# Fitting a nanobody to an acidic surface of GrpE

The surface this nanobody covers is made of helices, the loop between them, and a neighbouring stretch of strands and loops, with many acidic side chains throughout. It belongs to the nucleotide exchange factor GrpE from Streptomyces, and the sequence here may represent just one domain.

Target sequence: MLTALLPVLDAVDRACEHEPITPGLKDITSTLETQLATLGMREVGEEGEKFDPTRHEAVTHHLDTTARHLTCTKVLRSGYRLGDRLLRPAYVEVTGPPPADGQPGPERTTGGRQPG

Starting nanobody: QVQLVESGGGLVQAGGSLRLACIASGRTFIIKSMAWFRQAPGKEREFVAAIRLSGGGTYYGESVKGRFTISRDNAKNTVYLQMNRLKPEDTAVYFCAAILRGTSKVDEPDKYHFWGQGTQVTVSS

Predicted complex (target, then binder):
Amino acid sequence: MLTALLPVLDAVDRACEHEPITPGLKDITSTLETQLATLGMREVGEEGEKFDPTRHEAVTHHLDTTARHLTCTKVLRSGYRLGDRLLRPAYVEVTGPPPADGQPGPERTTGGRQPG
Amino acid sequence: QVQLVESGGGLVQAGGSLRLACIASGRTFIIKSMAWFRQAPGKEREFVAAIRLSGGGTYYGESVKGRFTISRDNAKNTVYLQMNRLKPEDTAVYFCAAILRGTSKVDEPDKYHFWGQGTQVTVSS
């Protein structure tokens, strides 16, 4: 039901990413966020968050051997939850120490960037 | 809607410090990020700093990195800009701005949905 609307939200995100925020886009975005919140739908995934594999899917890992945990340093696609139910995870890039176990990691880079 | 009100501007001698505050009111639950921009007379608006309200990610313009710190108090719907080691070239009107949807382009003014009225910061030599 609401999962079928997620591509529409992704299209709005692309519009906000690639276009100036015109009065029309501002009104659409403001109304949409208000209505989704009223239905109990919340966005998942934000830059600066501690990585949580129950809510995020890491697709790139930037190494920082001085960090103690993984941080979401870029959100490639927002996740969504309805109440406490995850509709889909966020796709994120993470920065932090190498994986501690044998779990397959995302693609790694050695040229880490600060968020910004 | 959302309203942003800046405070804390004023006159300060070079080398001094100021702390700006931006208080959001209205439907603040829709805000994802807040930022500071500044505009000096005869210059284009310049990105100063931004912060993601949920995850806390911070971003700084190159001219202020290491001197300015952005922080948030979500309980008060307030974002702060601590400005240390101020220089005469920091003289400008400082604007608070807010984004409703995530973007990688936090340093672009045209990505911001709401703007405050601005507060003047003047740094004398």

Residues are numbered sequentially along each chain, without an antibody numbering scheme. All structures and binding effects described here are computed, not measured at the bench.

The nanobody engages GrpE with its three binding loops, CDR1, CDR2 and CDR3. Each round mutates the template, meaning the best nanobody so far, and is judged against it. Mutations carry forward only when a variant becomes the new template.

## Round 1: Gly55Arg

Gly55 in CDR2 hydrogen bonds through its backbone to target Glu46. With arginine here, predicted affinity is essentially unchanged, and the template stays.

The arginine rests against target Glu46 and Glu49 without forming a salt bridge, while binder Tyr59 loses its hydrogen bond to target Glu47. Gains and losses may cancel.

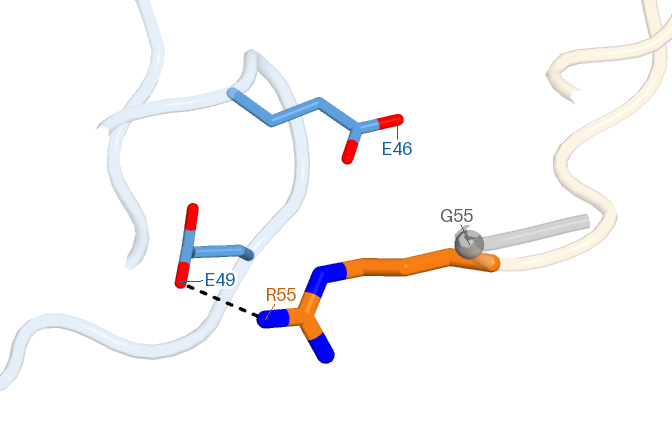
Gly55Arg beside target Glu46 and Glu49, with the old binder laid onto the new pose, the old residue gray, the new one orange and target residues blue. Dashes in these pictures mark polar contacts in a single prediction; only those that persist from model to model count as bonds in the text.

## Round 2: Gly56Asp

Gly56, also in CDR2, only grazes target Glu46 and Glu47. The aspartate variant ranks worse.

Asp56 finds no stable partner, and the backbone of binder residues 54 and 55 stops hydrogen bonding to target Glu46. Charge repulsion or the loss of glycine's flexibility could be responsible.

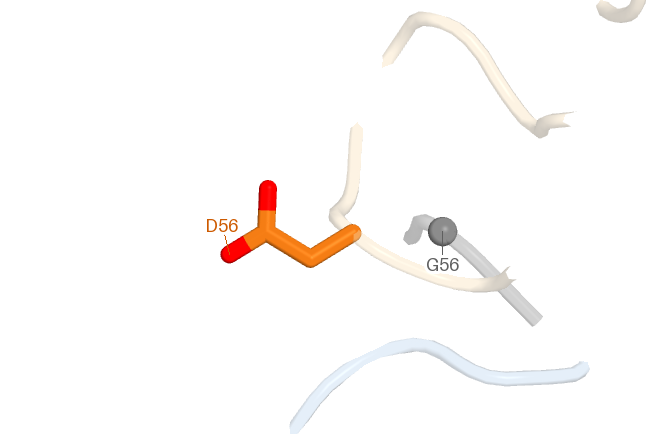
Gly56Asp, with no target residue near enough to be drawn.

## Round 3: Gly57Arg, Asp110His and Lys111Leu

Gly57 in CDR2 brushes target Glu47 and Gly48. In CDR3, Asp110 lies against target Pro20 and shares a backbone hydrogen bond with Ile21, while binder Lys111 contacts target Cys16, Glu17 and the Glu19 backbone. Together, the mutations are predicted to impair binding.

The pose shifts. Arg57 meets target Gly48, but His110 and Leu111 hardly reach GrpE. A loosened CDR3 is a plausible cause, though no mutation is tested alone.

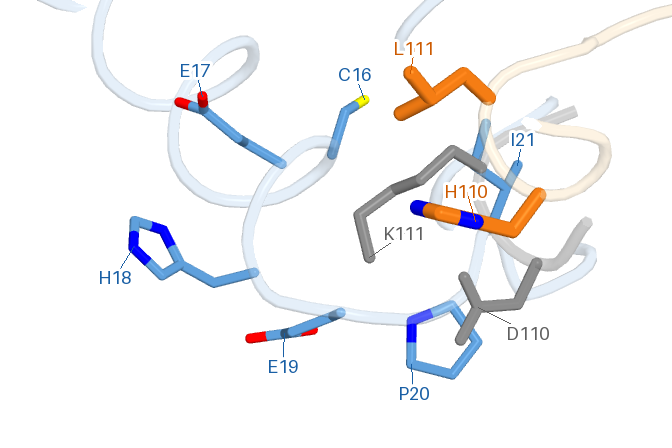
Lys111Leu and Asp110His beside target residues Cys16 through Ile21.

## Round 4: Ser54Ala

Ser54 in CDR2 touches target Glu46, bonds to it through the backbone, and also hydrogen bonds to target Glu49. Alanine ranks about the same and is not kept.

The Glu46 contacts survive and the Glu49 bond goes, suggesting that the serine hydroxyl contributes little.

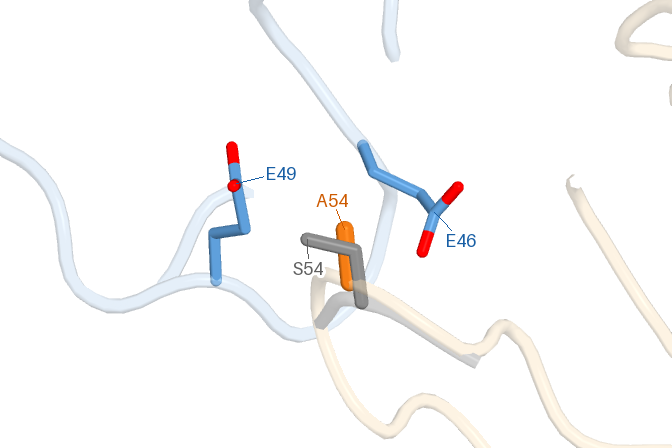
Ser54Ala with target Glu46 and Glu49.

## Round 5: Tyr112Arg

Tyr112 in CDR3 makes only glancing contact with target Ile21. On replacing it, the modelled interface deteriorates sharply.

The variant cannot be placed reliably on GrpE. The tyrosine's direct contacts do not explain this, but its ring may support the shape of CDR3.

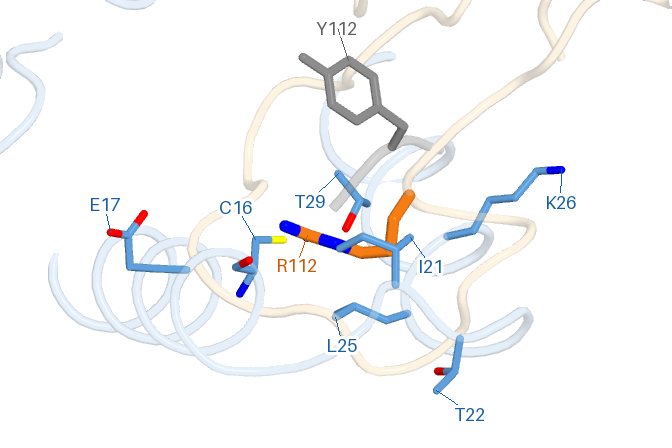
Tyr112Arg laid onto the earlier design's pose, near target Cys16, Glu17, Ile21, Lys26 and Thr29.

## Round 6: Thr103Asn

Thr103 in CDR3 hydrogen bonds to Glu17 on a target helix. Predicted affinity increases with asparagine, and this variant becomes the template.

Asn103 bonds to target Glu17 through both backbone and side chain, hydrogen bonds to target Ser78 and rests on Val75. Its longer, polar side chain appears to link the helix to the adjacent strand and loop.

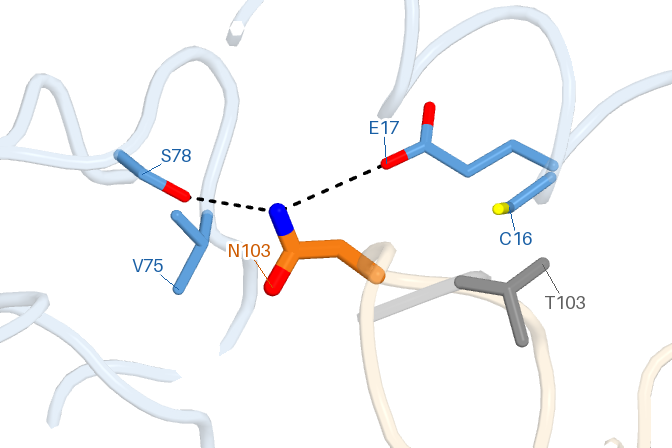
Thr103Asn among target Cys16, Glu17, Val75 and Ser78.

## Round 7: Arg27Tyr, Gly55Asn and Asp110Val

Arg27 in CDR1 leans on target Thr34, Gly55 bonds to target Glu46, and Asp110 holds target Pro20 and Ile21. The combination ranks far worse.

All three positions lose most or all of their contact. Each binding loop is affected, so the damage cannot be assigned to one mutation.

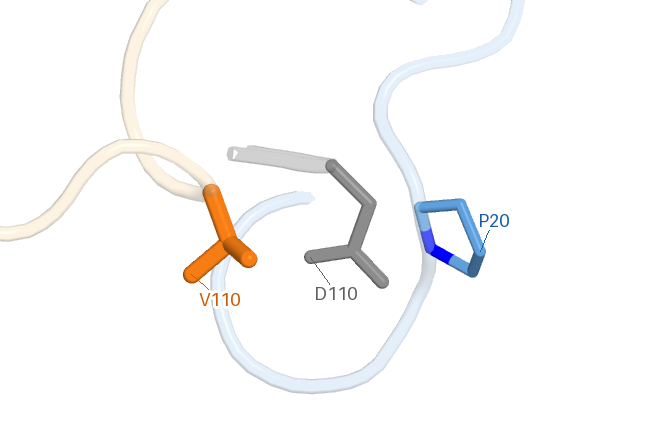
Asp110Val next to target Pro20.

## Round 8: Leu53His, Gly55Asn and Asn103Arg

In CDR2, Leu53 skims target Glu46 and Gly55 bonds to it. Asn103 spans target Glu17, Val75 and Ser78. Predicted affinity decreases.

Arg103 forms salt bridges with target Asp13 and Glu17, and Asn55 bonds to the target's Glu47 backbone. However, His53 has no lasting contact, and binder Arg52 and Ser54 lose contacts with the acidic loop around target Glu46. Disruption of CDR2 may outweigh the new charge pairs.

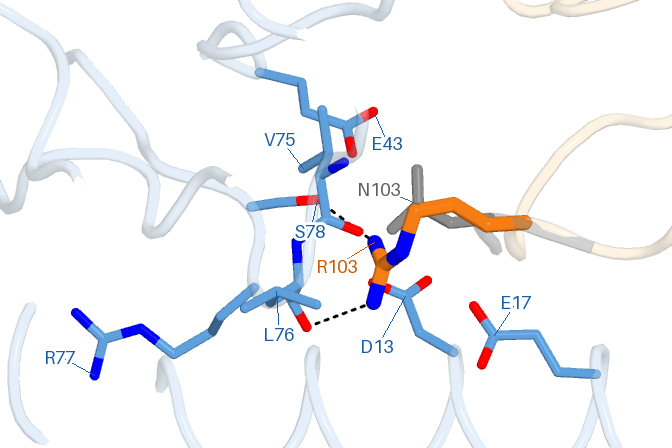
Asn103Arg with target Asp13, Glu17, Glu43, Val75 and Ser78.

## Round 9: Gly102Arg

Gly102 in CDR3 sits just within reach of target Asp13, Cys16 and Glu17. The modelled interface deteriorates with arginine.

Arg102 bonds to target Ser78 and the Val75 backbone, but binder Asn103 loses its packing against Val75 and its backbone bond to target Glu17. The large side chain seems to compete with its neighbour for space.

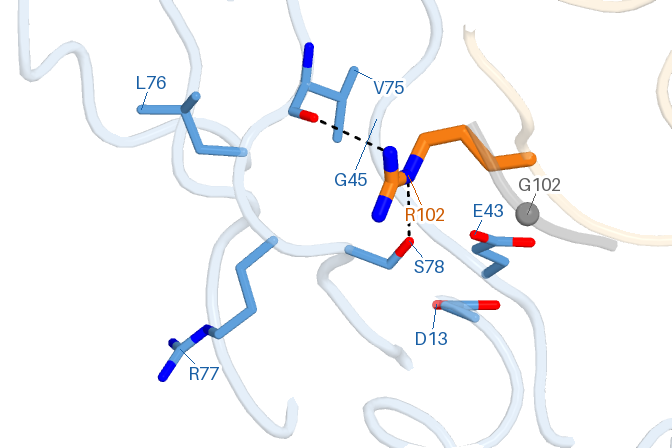
Gly102Arg near target Asp13, Glu43, Val75 and Ser78.

## Round 10: Arg101Tyr

Arg101 in CDR3 forms salt bridges with target Asp13 and Glu33, touches Thr29 and hydrogen bonds to Tyr80. Tyrosine is predicted to impair binding severely.

No dependable pose emerges. A rigid, neutral ring cannot replace those salt bridges, so the likely loss is a positive anchor between the target's helices.

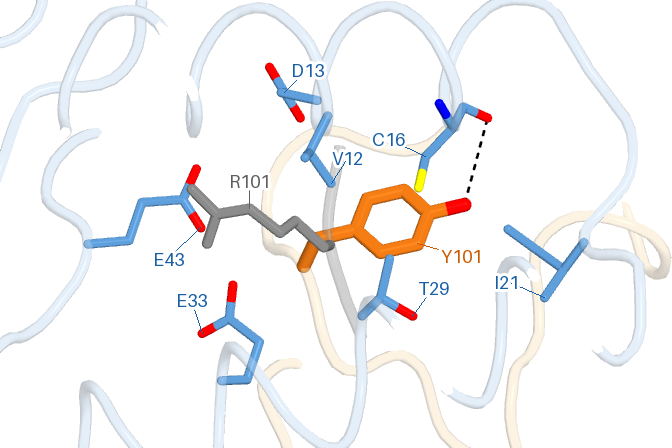
Arg101Tyr with target Val12, Asp13, Thr29 and Glu33.

## Round 11: Lys32Arg, Gly102Arg and Ser104Ile

Lys32 in CDR1 pairs with target Glu43. In CDR3, Gly102 has little contact and Ser104 bonds to the backbone of target Cys16. This variant ranks worse.

Arg32 forms salt bridges with target Glu33 and Glu43, Arg102 also pairs with that Glu43, and Ile104 touches target Cys16. Binder Asn103 again loses its backbone bond to target Glu17. That echoes round 9, although the other mutations may contribute.

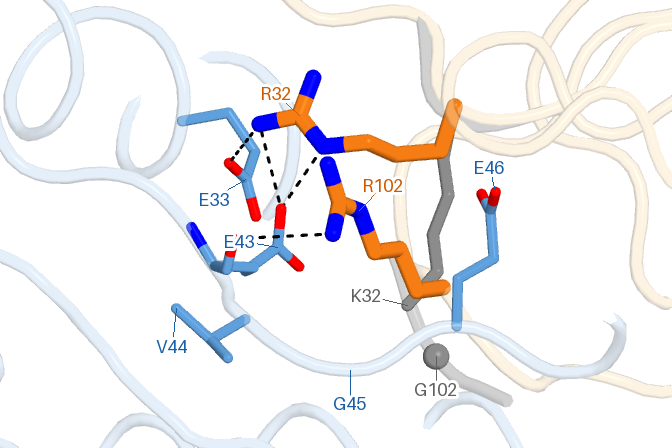
Gly102Arg and Lys32Arg near target Glu33, Glu43 and Glu46, with the old binder laid onto the new pose.

## Round 12: Leu100Ala

Leu100 in CDR3 lies across target Thr29 and Ser30. Trimming it leaves predicted affinity about level, so the template keeps leucine.

Ala100 scarcely meets the helix, which suggests that hydrophobic bulk adds little against this polar patch.

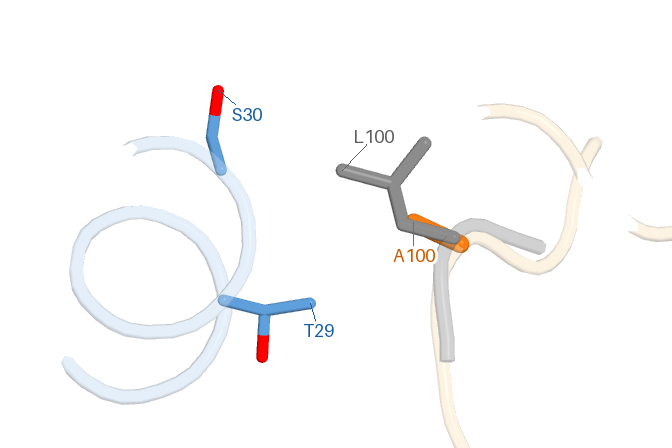
Leu100Ala beside target Thr29 and Ser30.

## Round 13: Phe29Tyr, Ser104Tyr and Asp110Ser

Phe29 in CDR1 rests on target Ala37, Ser104 bonds to target Cys16, and Asp110 contacts target Pro20 and Ile21. With all three changed, the modelled interface deteriorates.

Tyr29 and Ser110 preserve their predecessors' contacts, and Tyr29 adds a backbone bond to target Arg42. Tyr104 trades a hydrogen bond for packing against target Cys16 and Glu17, while binder Asn103 loses its backbone bond to that glutamate. Crowding at position 104 is possible, but is not isolated here.

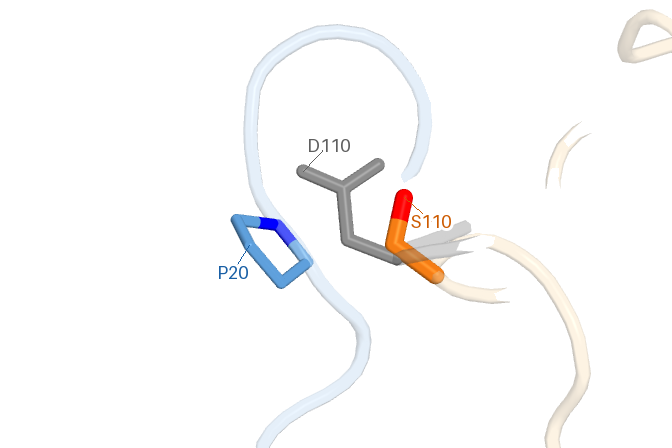
Asp110Ser next to target Pro20.

## Round 14: Arg52Tyr

Arg52 in CDR2 lies along target Glu46 and Glu47, forming a salt bridge with the latter. Tyrosine is predicted to improve binding and joins Asn103 in the template.

Tyr52 packs against both glutamates without the salt bridge. The contacts do not explain the gain, though an exposed charge pair can be worth little, and a ring may offer a steadier surface.

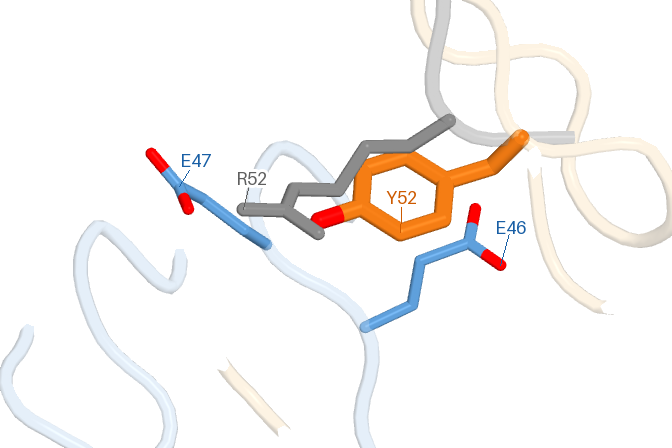
Arg52Tyr against target Glu46 and Glu47.

## Round 15: Tyr112Arg

In the updated template, Tyr112 still only brushes target Ile21. The mutation again ranks far worse.

Once more there is no reliable pose, consistent with a structural role for this tyrosine.

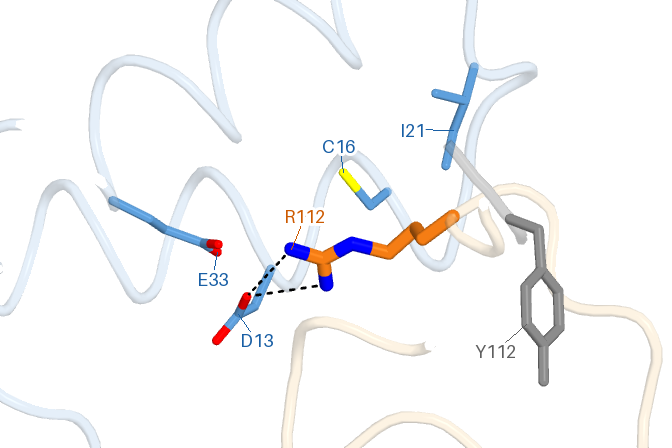
Tyr112Arg with target Asp13, Cys16, Ile21 and Glu33.

## Round 16: Phe29Tyr, Ser54Gly and Arg101Lys

Phe29 touches target Thr34 and Ala37, Ser54 now only grazes target Glu46, and Arg101 bridges target Asp13 and Glu33. The modelled interface improves, and all three mutations enter the template.

Lys101 keeps the salt bridges and the bond to target Tyr80, and its packing extends to target Leu9 and Val12. The backbones of binder Gly54 and Gly56 bond to target Glu46, and Gly57 pairs with the target's Glu47 backbone. Tyr29 stays on target Ala37. A slimmer cation and a more pliable CDR2 may both help, but their effects cannot be separated.

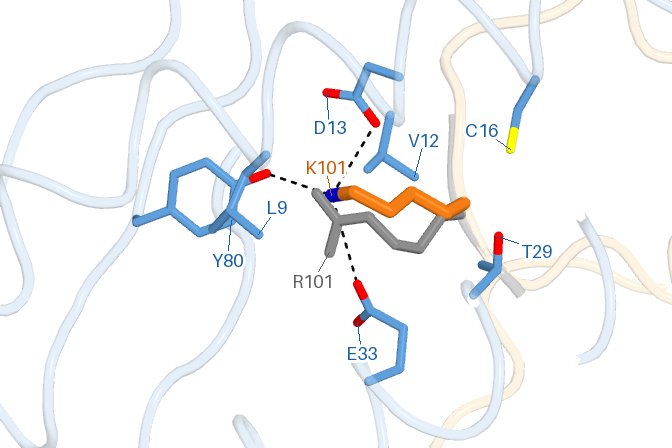
Arg101Lys among target Leu9, Val12, Asp13, Thr29, Glu33 and Tyr80.

## The resulting design

The best design comes from round 16 and carries Phe29Tyr, Arg52Tyr, Ser54Gly, Arg101Lys and Thr103Asn. It ranks far better than the starting nanobody, and its interface is predicted with confidence.

Final nanobody: QVQLVESGGGLVQAGGSLRLACIASGRTYIIKSMAWFRQAPGKEREFVAAIYLGGGGTYYGESVKGRFTISRDNAKNTVYLQMNRLKPEDTAVYFCAAILKGNSKVDEPDKYHFWGQGTQVTVSS

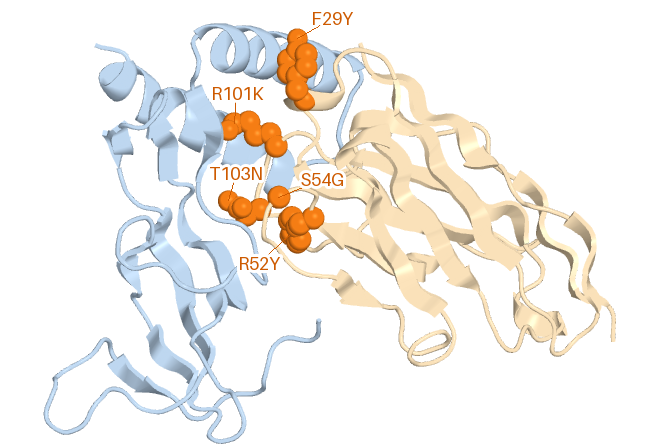
The whole final complex, with the target pale blue, the binder pale orange and side chains that differ from the start as orange spheres.

## What this target wants from a binder

The predictions favor a flexible, positive side chain at binder position 101, between target Asp13 and Glu33. Lysine or arginine serves, whereas tyrosine fares far worse. Nearby, they favor asparagine at binder position 103, reaching target Glu17, Val75 and Ser78, with small neighbours at 102 and 104.

Against target Glu46 and Glu47, the favored CDR2 has tyrosine at 52 and glycines from 54 to 57 that bond through their backbone. Elsewhere in the binder, the best design retains Lys32 against target Glu43, Asp110 and Lys111 along the loop between the helices, and Tyr112 despite its minimal contact. Binder Leu100 tolerates trimming.

The predictions argue against aspartate at binder position 56 and against adding arginine simply because GrpE is acidic. No variant with a new arginine ranks better, even when it gains salt bridges.